# Side-chain swaps in a minibinder against an endonuclease/exonuclease/phosphatase domain protein

The target was an endonuclease/exonuclease/phosphatase domain-containing protein from Aurantimonadaceae.

Target sequence: MLRIVYANLGYSRDIDGSLGHHVRRVHHHVFTTKRVQLRSLQHVRDRLRDLQPDLSCFVEIDRGSLTNGFFDQSRALVEAHHTTVRIDNKYSAERQFRRLSVSRGKSNAFLASRPVTYVARYLSAGKKRLVYDLEMAGIRVLVAHLSLRYRIRCVQLAELARWVEERDGPTVVMGDFNVFRGSGELAPLLAGGRMVHANADSGPTFRFGPYQATLDTCLISRDLTDHCTVHILDQPYSDHQMIQLDIKGFEQREAPPLATPLLVSAEAEPA

Starting minibinder: GMRDKIKKIYDKIKKIYEKEKKKLKFDGDDTDEVDELIDAFEDAYKRGASPELLLLLLIKFFGNFLKFLFVYNL

Folding the sequences together gives this model.
Amino acid sequence: MLRIVYANLGYSRDIDGSLGHHVRRVHHHVFTTKRVQLRSLQHVRDRLRDLQPDLSCFVEIDRGSLTNGFFDQSRALVEAHHTTVRIDNKYSAERQFRRLSVSRGKSNAFLASRPVTYVARYLSAGKKRLVYDLEMAGIRVLVAHLSLRYRIRCVQLAELARWVEERDGPTVVMGDFNVFRGSGELAPLLAGGRMVHANADSGPTFRFGPYQATLDTCLISRDLTDHCTVHILDQPYSDHQMIQLDIKGFEQREAPPLATPLLVSAEAEPA
Amino acid sequence: GMRDKIKKIYDKIKKIYEKEKKKLKFDGDDTDEVDELIDAFEDAYKRGASPELLLLLLIKFFGNFLKFLFVYNL
């Protein structure tokens, strides 16, 4: 069995989906203390310990920015059994090195407890551009966080669809796709008939008072459909829910080579 | 209606933001988030989005606008 967990962490600002939190805690956008961040992160860590996922993927995690007191939120989640850990700036690879950037730590991340190969790829359009392109246990996993702007998101979805088609074989696409106009926006990823929306009927992933939407998306290739179970899990300190994907009893298939192999060893990334 | 009230508040805040952004001649990391929310709000408003979605976008815009003012205009 392979267990993958995904969540939009909301930068651990401790803002749930209620209107009261959004109004009373709006100042957490300006500055969030370590104590506030740790309350949210401890809940996430406890959930990860209970679930024992092989791969945990996050968007809206902060590696250390002025606005969060230069606190690396991944430290609250990483444990000794996480053999591969990546946290990379969601805008570009070079922004994480800017000295005075107030968003230099705004990142996507993954924690892996099993062998994984991966590439950190950047979409060509928009500001939120980082996509992790991973492989674990013969299954490709793409993790994305897409633009709030509809026209930019359309370009990003088309590009992501092309990346999916670069390789045949069992594939998962997860992330916060920000499809505020509805699941019809996923058409570029679904049009080829290969991918299906695994959480289409699993309920909303985002709350804001009475407003609900499915913004967080799990797509799986058709060869995985009889082997997958999807769960939407509460995040009581966030306005987004968590997605758990369990894949079991799947018989491996050898994927044909693509024109461009994009996977690299999961060993030691930082110098 | 409620949509109109939300739009009026948005317009006031946007006017202040654009004036301050122009004064600073700034294309930094923080304006990226504010500019994205401006575009998202205006798109949602034009297509008739619910007052709840507009309020969400307004609150997120306002929070990021405060971040802009606090950090760069102290």

All structures and effects described here were computed, and none was confirmed by experiment.

## N64T

Swapping Asn64 for threonine in the binder's third helix left predicted binding about the same. Both small polar side chains only grazed the target's His29, which suggests that the position contributed little. The starting design remained the parent, the best design so far and the basis for the next mutant.

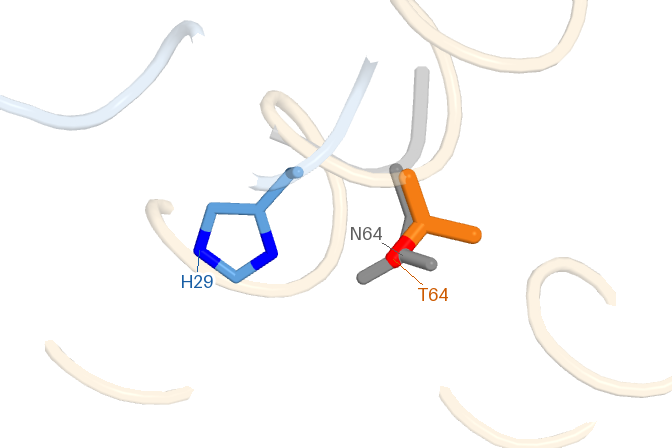
N64T beside the target's His29, with the old side chain in gray, the new one in orange and the target residue in blue. The close-ups each come from a single predicted structure, whose polar contacts are dashed; some don't hold up in repeat predictions, and the text doesn't count them.

## D29P

D29P, in the binder's second helix, had a neutral predicted effect and was not kept. Aspartate had formed salt bridges with the target's Arg95 and Arg98, whereas proline made no lasting contact. Those charge pairs were apparently dispensable, as exposed salt bridges often are when water competes for both partners.

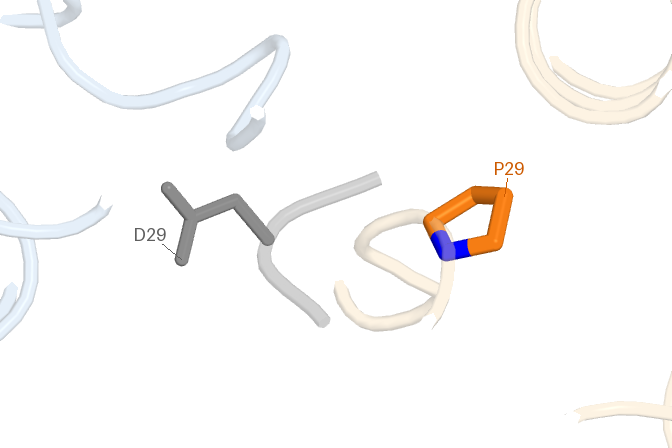
D29P, with the old binder superimposed on the new pose and no target residue near enough to be drawn.

## D32W

With D32W, also in the second helix, the modelled interaction got stronger. Aspartate had paired with the target's Arg95 and Lys127, while tryptophan lay against its Tyr91, Lys127 and Lys128. Nearby, the binder's Asp29 picked up a salt bridge to target Lys127, and its Glu33 gained a hydrogen bond to target Ser103.

An indole ring can cover both an aromatic neighbor and the hydrocarbon stems of lysines, so the longer reach may have outweighed the lost charge pairs. This mutant became the parent.

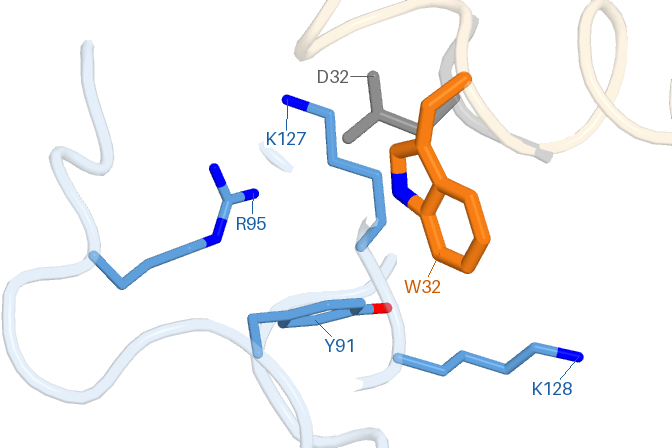
D32W among the target's Tyr91, Arg95, Lys127 and Lys128.

## L37Y and L56Y

The mutant combining L37Y in the second helix with L56Y in the third was predicted to bind far better. Binder Tyr37 rested on target Leu148, as leucine had. Binder Tyr56 kept leucine's contacts with the target's Phe206 and Phe208 and also reached its His22. In addition, binder Lys60 settled against target His29, though it came close to the like-charged target Arg13.

The larger rings may have filled these mostly nonpolar sites more completely, but the gain could not be assigned to either swap alone. Both were carried into the new parent.

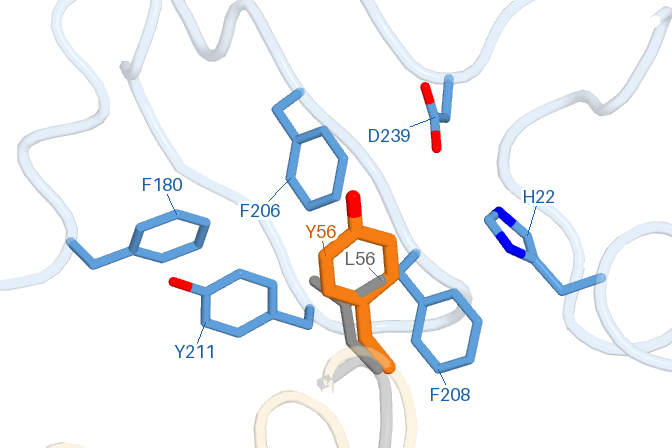
L56Y with the target's His22, Phe180, Phe206, Phe208, Tyr211 and Asp239.

## L53S

The predicted effect of L53S, in the third helix, was strongly negative. Leucine had touched both Phe180 and Tyr211 of the target, and serine retained only Tyr211. A small polar group probably covered these aromatic rings poorly, and the parent kept its leucine.

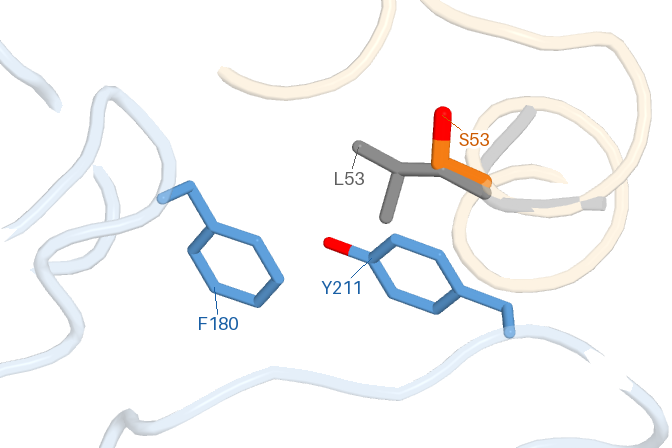
L53S next to the target's Phe180 and Tyr211.

## R47E

R47E reversed a charge in the second helix and made the modelled interaction weaker. Binder Arg47 had lain against target Arg181 despite their like charges, and glutamate turned that contact into a salt bridge. Elsewhere, binder Trp32 lost touch with target Lys128, while binder Asp30 met target Val102. The local contacts looked favorable and did not explain the result. The swap was dropped.

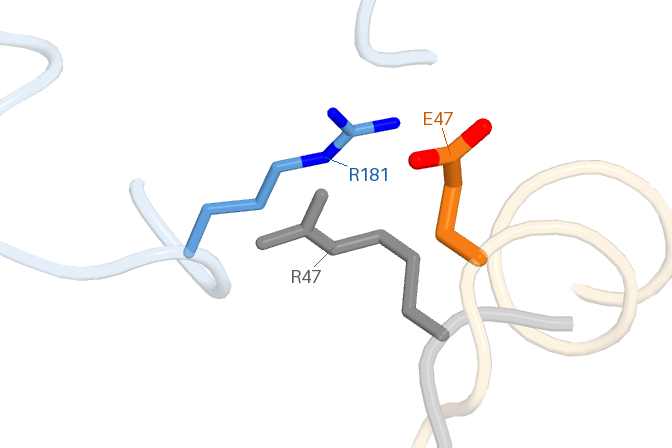
R47E beside the target's Arg181.

## R47Q and Y56M

Together, R47Q and Y56M made little difference to predicted binding. Glutamine stayed against target Arg181 without the like charge. Methionine gave up the target's His22 but held its Phe206 and Phe208 and added Phe180 and Tyr211, while binder Lys60 formed a salt bridge with target Asp239.

A flexible nonpolar chain may therefore suit this aromatic patch, although the two swaps could also have offset each other. The parent was unchanged.

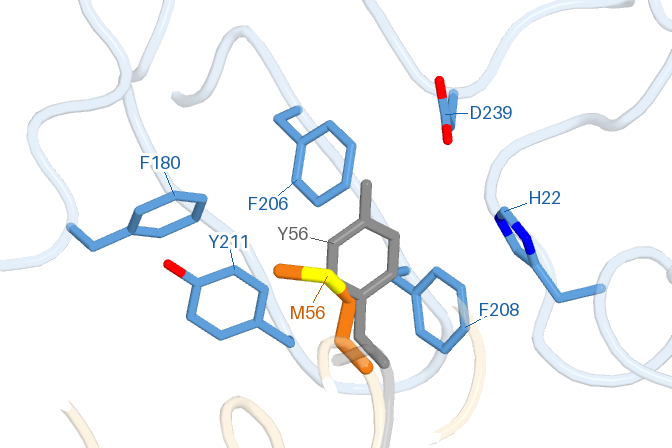
Y56M with the target's His22, Phe180, Phe206, Phe208, Tyr211 and Asp239.

## Y37M and D39L

The modelled interaction got much weaker when Y37M and D39L were combined in the second helix. Methionine still touched target Leu148. Leucine remained against target Arg149 but could not replace aspartate's salt bridge to it. Binder Glu36 switched its own salt bridge from target Lys128 to Arg149, and binder Trp32 also lost Lys128.

Removing an acid may have disturbed the charge network along this basic stretch, or the ring at position 37 may have been missed. The pair could not separate those causes, and neither swap was kept.

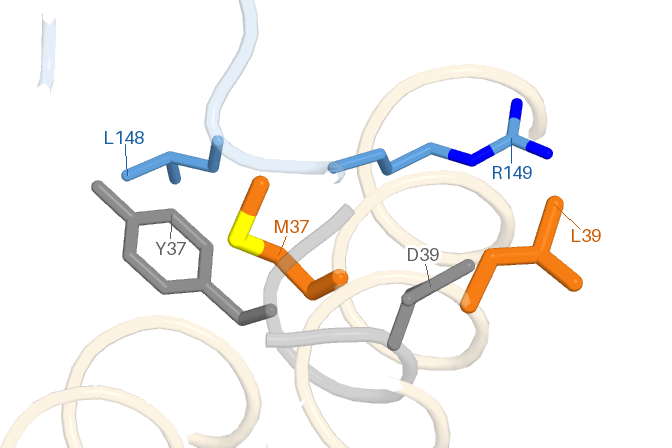
D39L and Y37M alongside the target's Leu148 and Arg149.

## Y56H

The Y56H mutant was predicted to bind far worse. Histidine stayed on the target's Phe206 and Phe208 but no longer reached its His22. Farther along the third helix, binder Lys67 lost contact with the target's His29 and Val30. A smaller, more polar ring was probably a poor match for the phenylalanines, and tyrosine stayed in the parent.

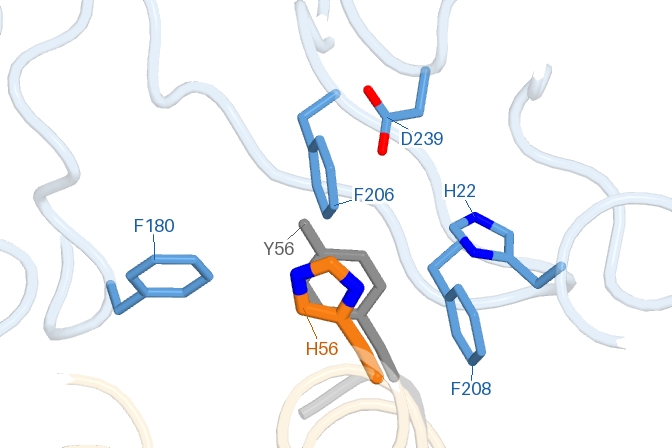
Y56H with the target's His22, Phe180, Phe206, Phe208 and Asp239.

## R47D and L53W

Pairing R47D with L53W had a negative predicted effect. Aspartate formed a salt bridge with target Arg181, as glutamate had. Tryptophan kept the target's Phe180 and Tyr211 and spread onto its Leu148, Phe206 and Leu215, but binder Glu36 lost its hydrogen bond to target Ser147.

The bulky ring may have shifted the binder. However, an acid at position 47 had already been unfavorable alone, so tryptophan was not necessarily at fault. Both swaps were set aside.

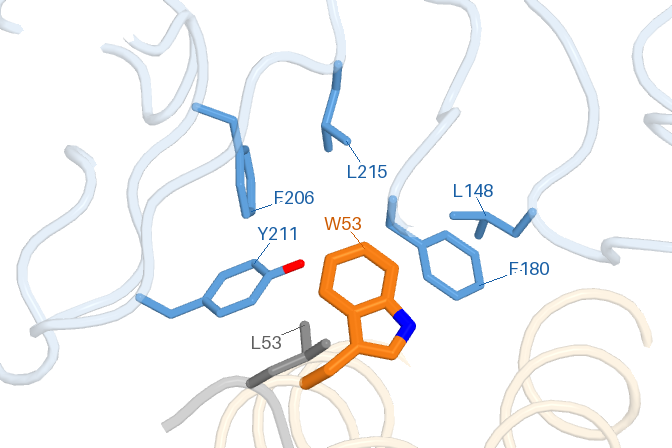
L53W among the target's Leu148, Phe180, Phe206, Tyr211 and Leu215.

## D29E and Y56F

Two conservative swaps, D29E and Y56F, weakened the modelled interaction. Glutamate preserved the salt bridge to target Arg95 but lost the one to target Lys127. Phenylalanine retained tyrosine's contacts with the target's His22, Phe206 and Phe208 and added Phe180. Either the missing hydroxyl or the longer acid could have been responsible, and the contacts did not settle which. The parent stood.

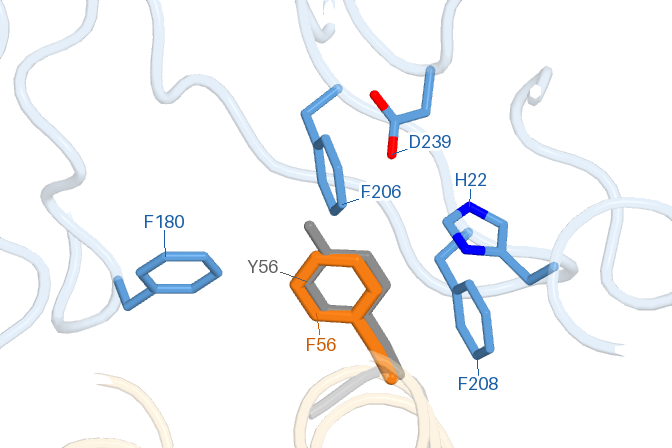
Y56F with the target's His22, Phe180, Phe206, Phe208 and Asp239.

## Y56R

For Y56R, the predicted effect was strongly negative. Arginine touched the same target residues as tyrosine and even added a salt bridge to target Asp239. Along the helix, however, binder Ile59 came away from target Phe208, and binder Lys67 from target His29.

Placing a charge against phenylalanines likely cost more than the salt bridge returned. Like histidine, arginine pointed to a preference for a largely nonpolar side chain here, and it was not retained.

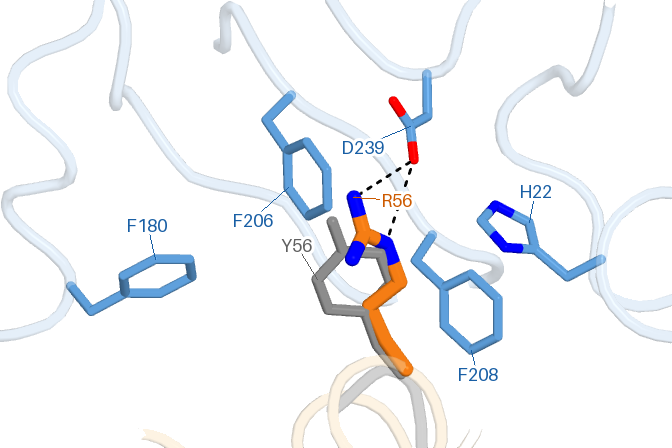
Y56R with the target's His22, Phe180, Phe206, Phe208 and Asp239.

## W32E

The W32E mutant was predicted to bind about as well as the parent. Glutamate lost tryptophan's contact with target Lys128 but still lay against the target's Tyr91 and Lys127. An aromatic ring thus seemed unnecessary in this parent. What tryptophan and glutamate shared, and the original aspartate lacked, was contact with Tyr91, so length may have mattered more than charge. Trp32 stayed in the binder.

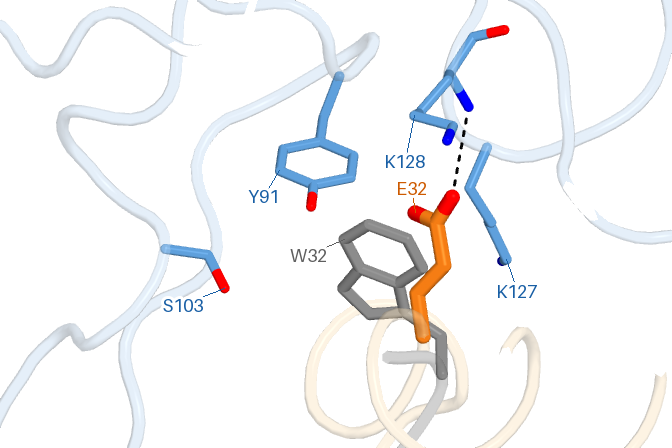
W32E among the target's Tyr91, Ser103, Lys127 and Lys128.

## L53V

L53V made the modelled interaction far weaker. Valine still touched the target's Phe180 and Tyr211, so its partners alone did not account for the drop, although contacts shifted along the binder's second helix. Valine is shorter than leucine, branches closer to the backbone and is less favorable in a helix. Taken with serine, it suggested that this site needed leucine's reach as well as its nonpolar character. The swap was discarded.

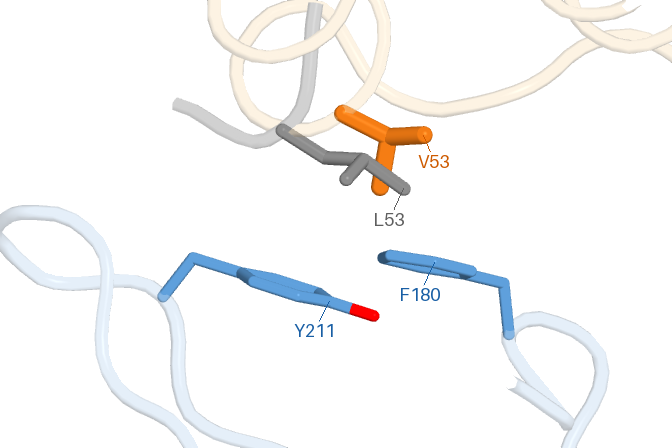
L53V next to the target's Phe180 and Tyr211.

## K25R and G28K

K25R in a binder loop and G28K in the second helix left the modelled interaction essentially unchanged. Neither lysine nor arginine at position 25 engaged the target consistently. Glycine at position 28 had only brushed target Lys127, and its replacement found no stable partner. Both side chains appeared to lie outside the working interface, and the parent was retained.

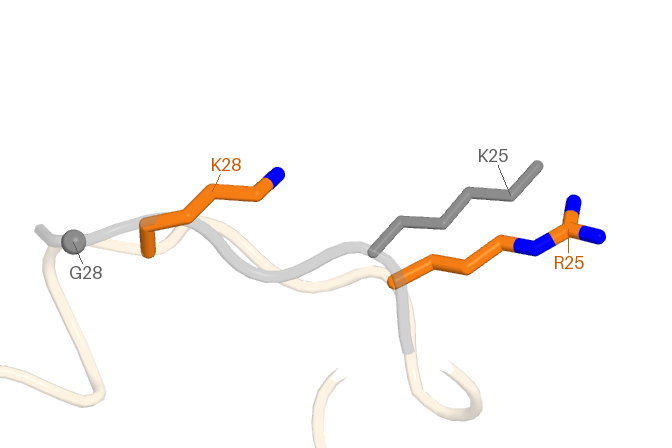
G28K and K25R, with no target residue near enough to be drawn.

## F68V

F68V, late in the third helix, had a positive predicted effect. Phenylalanine had made no persistent contact with the target, and valine only skimmed its Val102. The clearer changes came elsewhere. Binder Asp29 traded its salt bridge with target Lys127 for contact with target Phe97 and a backbone hydrogen bond to target Ser103, while binder Asp30 gained a hydrogen bond to target Ser101.

The benefit was probably indirect, with the smaller side chain letting the second helix settle against this target loop. The swap was kept.

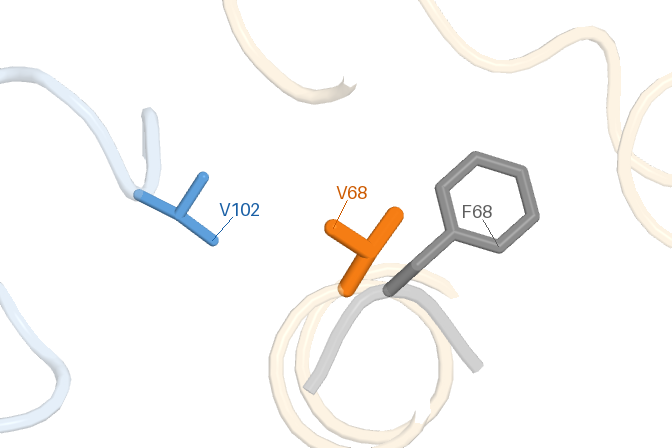
F68V beside the target's Val102.

## The final design: D32W, L37Y, L56Y and F68V

The best design overall carried these four swaps. It was predicted to bind far better than the start, and its interface was modelled with confidence.

Final sequence: GMRDKIKKIYDKIKKIYEKEKKKLKFDGDDTWEVDEYIDAFEDAYKRGASPELLLYLLIKFFGNFLKVLFVYNL

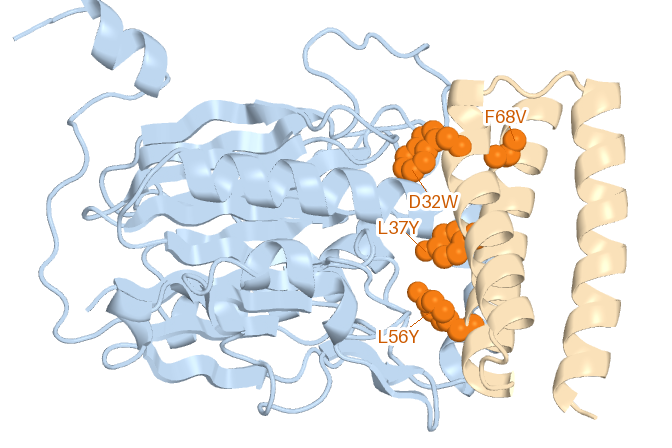
The whole final complex, with the target in pale blue, the binder in pale orange and the side chains that differ from the start as orange spheres.

## What this target wants from a binder

The predictions favored well-fitted, largely nonpolar side chains where the binder's third helix met the target's aromatic patch. Leucine was the best residue tried at position 53, against target Phe180 and Tyr211. Tyrosine suited position 56, against target His22, Phe206 and Phe208, with methionine a possible alternative tested only in a pair. At position 68, on the edge of the interface, valine was preferred to phenylalanine.

Along the second helix, the favored designs had a side chain at position 32 long enough to reach target Tyr91, either tryptophan or glutamate. They also combined Tyr37 on target Leu148 with Asp39 on target Arg149, though neither was varied alone. The binder's Glu33, Glu36 and Asp43 paired with the target's Lys106, Lys128 and Arg181 in the final model, but their importance went untested.

The predictions argued against short side chains at binder position 53, histidine or arginine at 56, an acid at 47, and exchanging Tyr37 and Asp39 together for methionine and leucine. They also gave little reason to add a salt bridge for its own sake, since mutants with new ones at positions 47 and 56 were predicted to bind worse than their parent.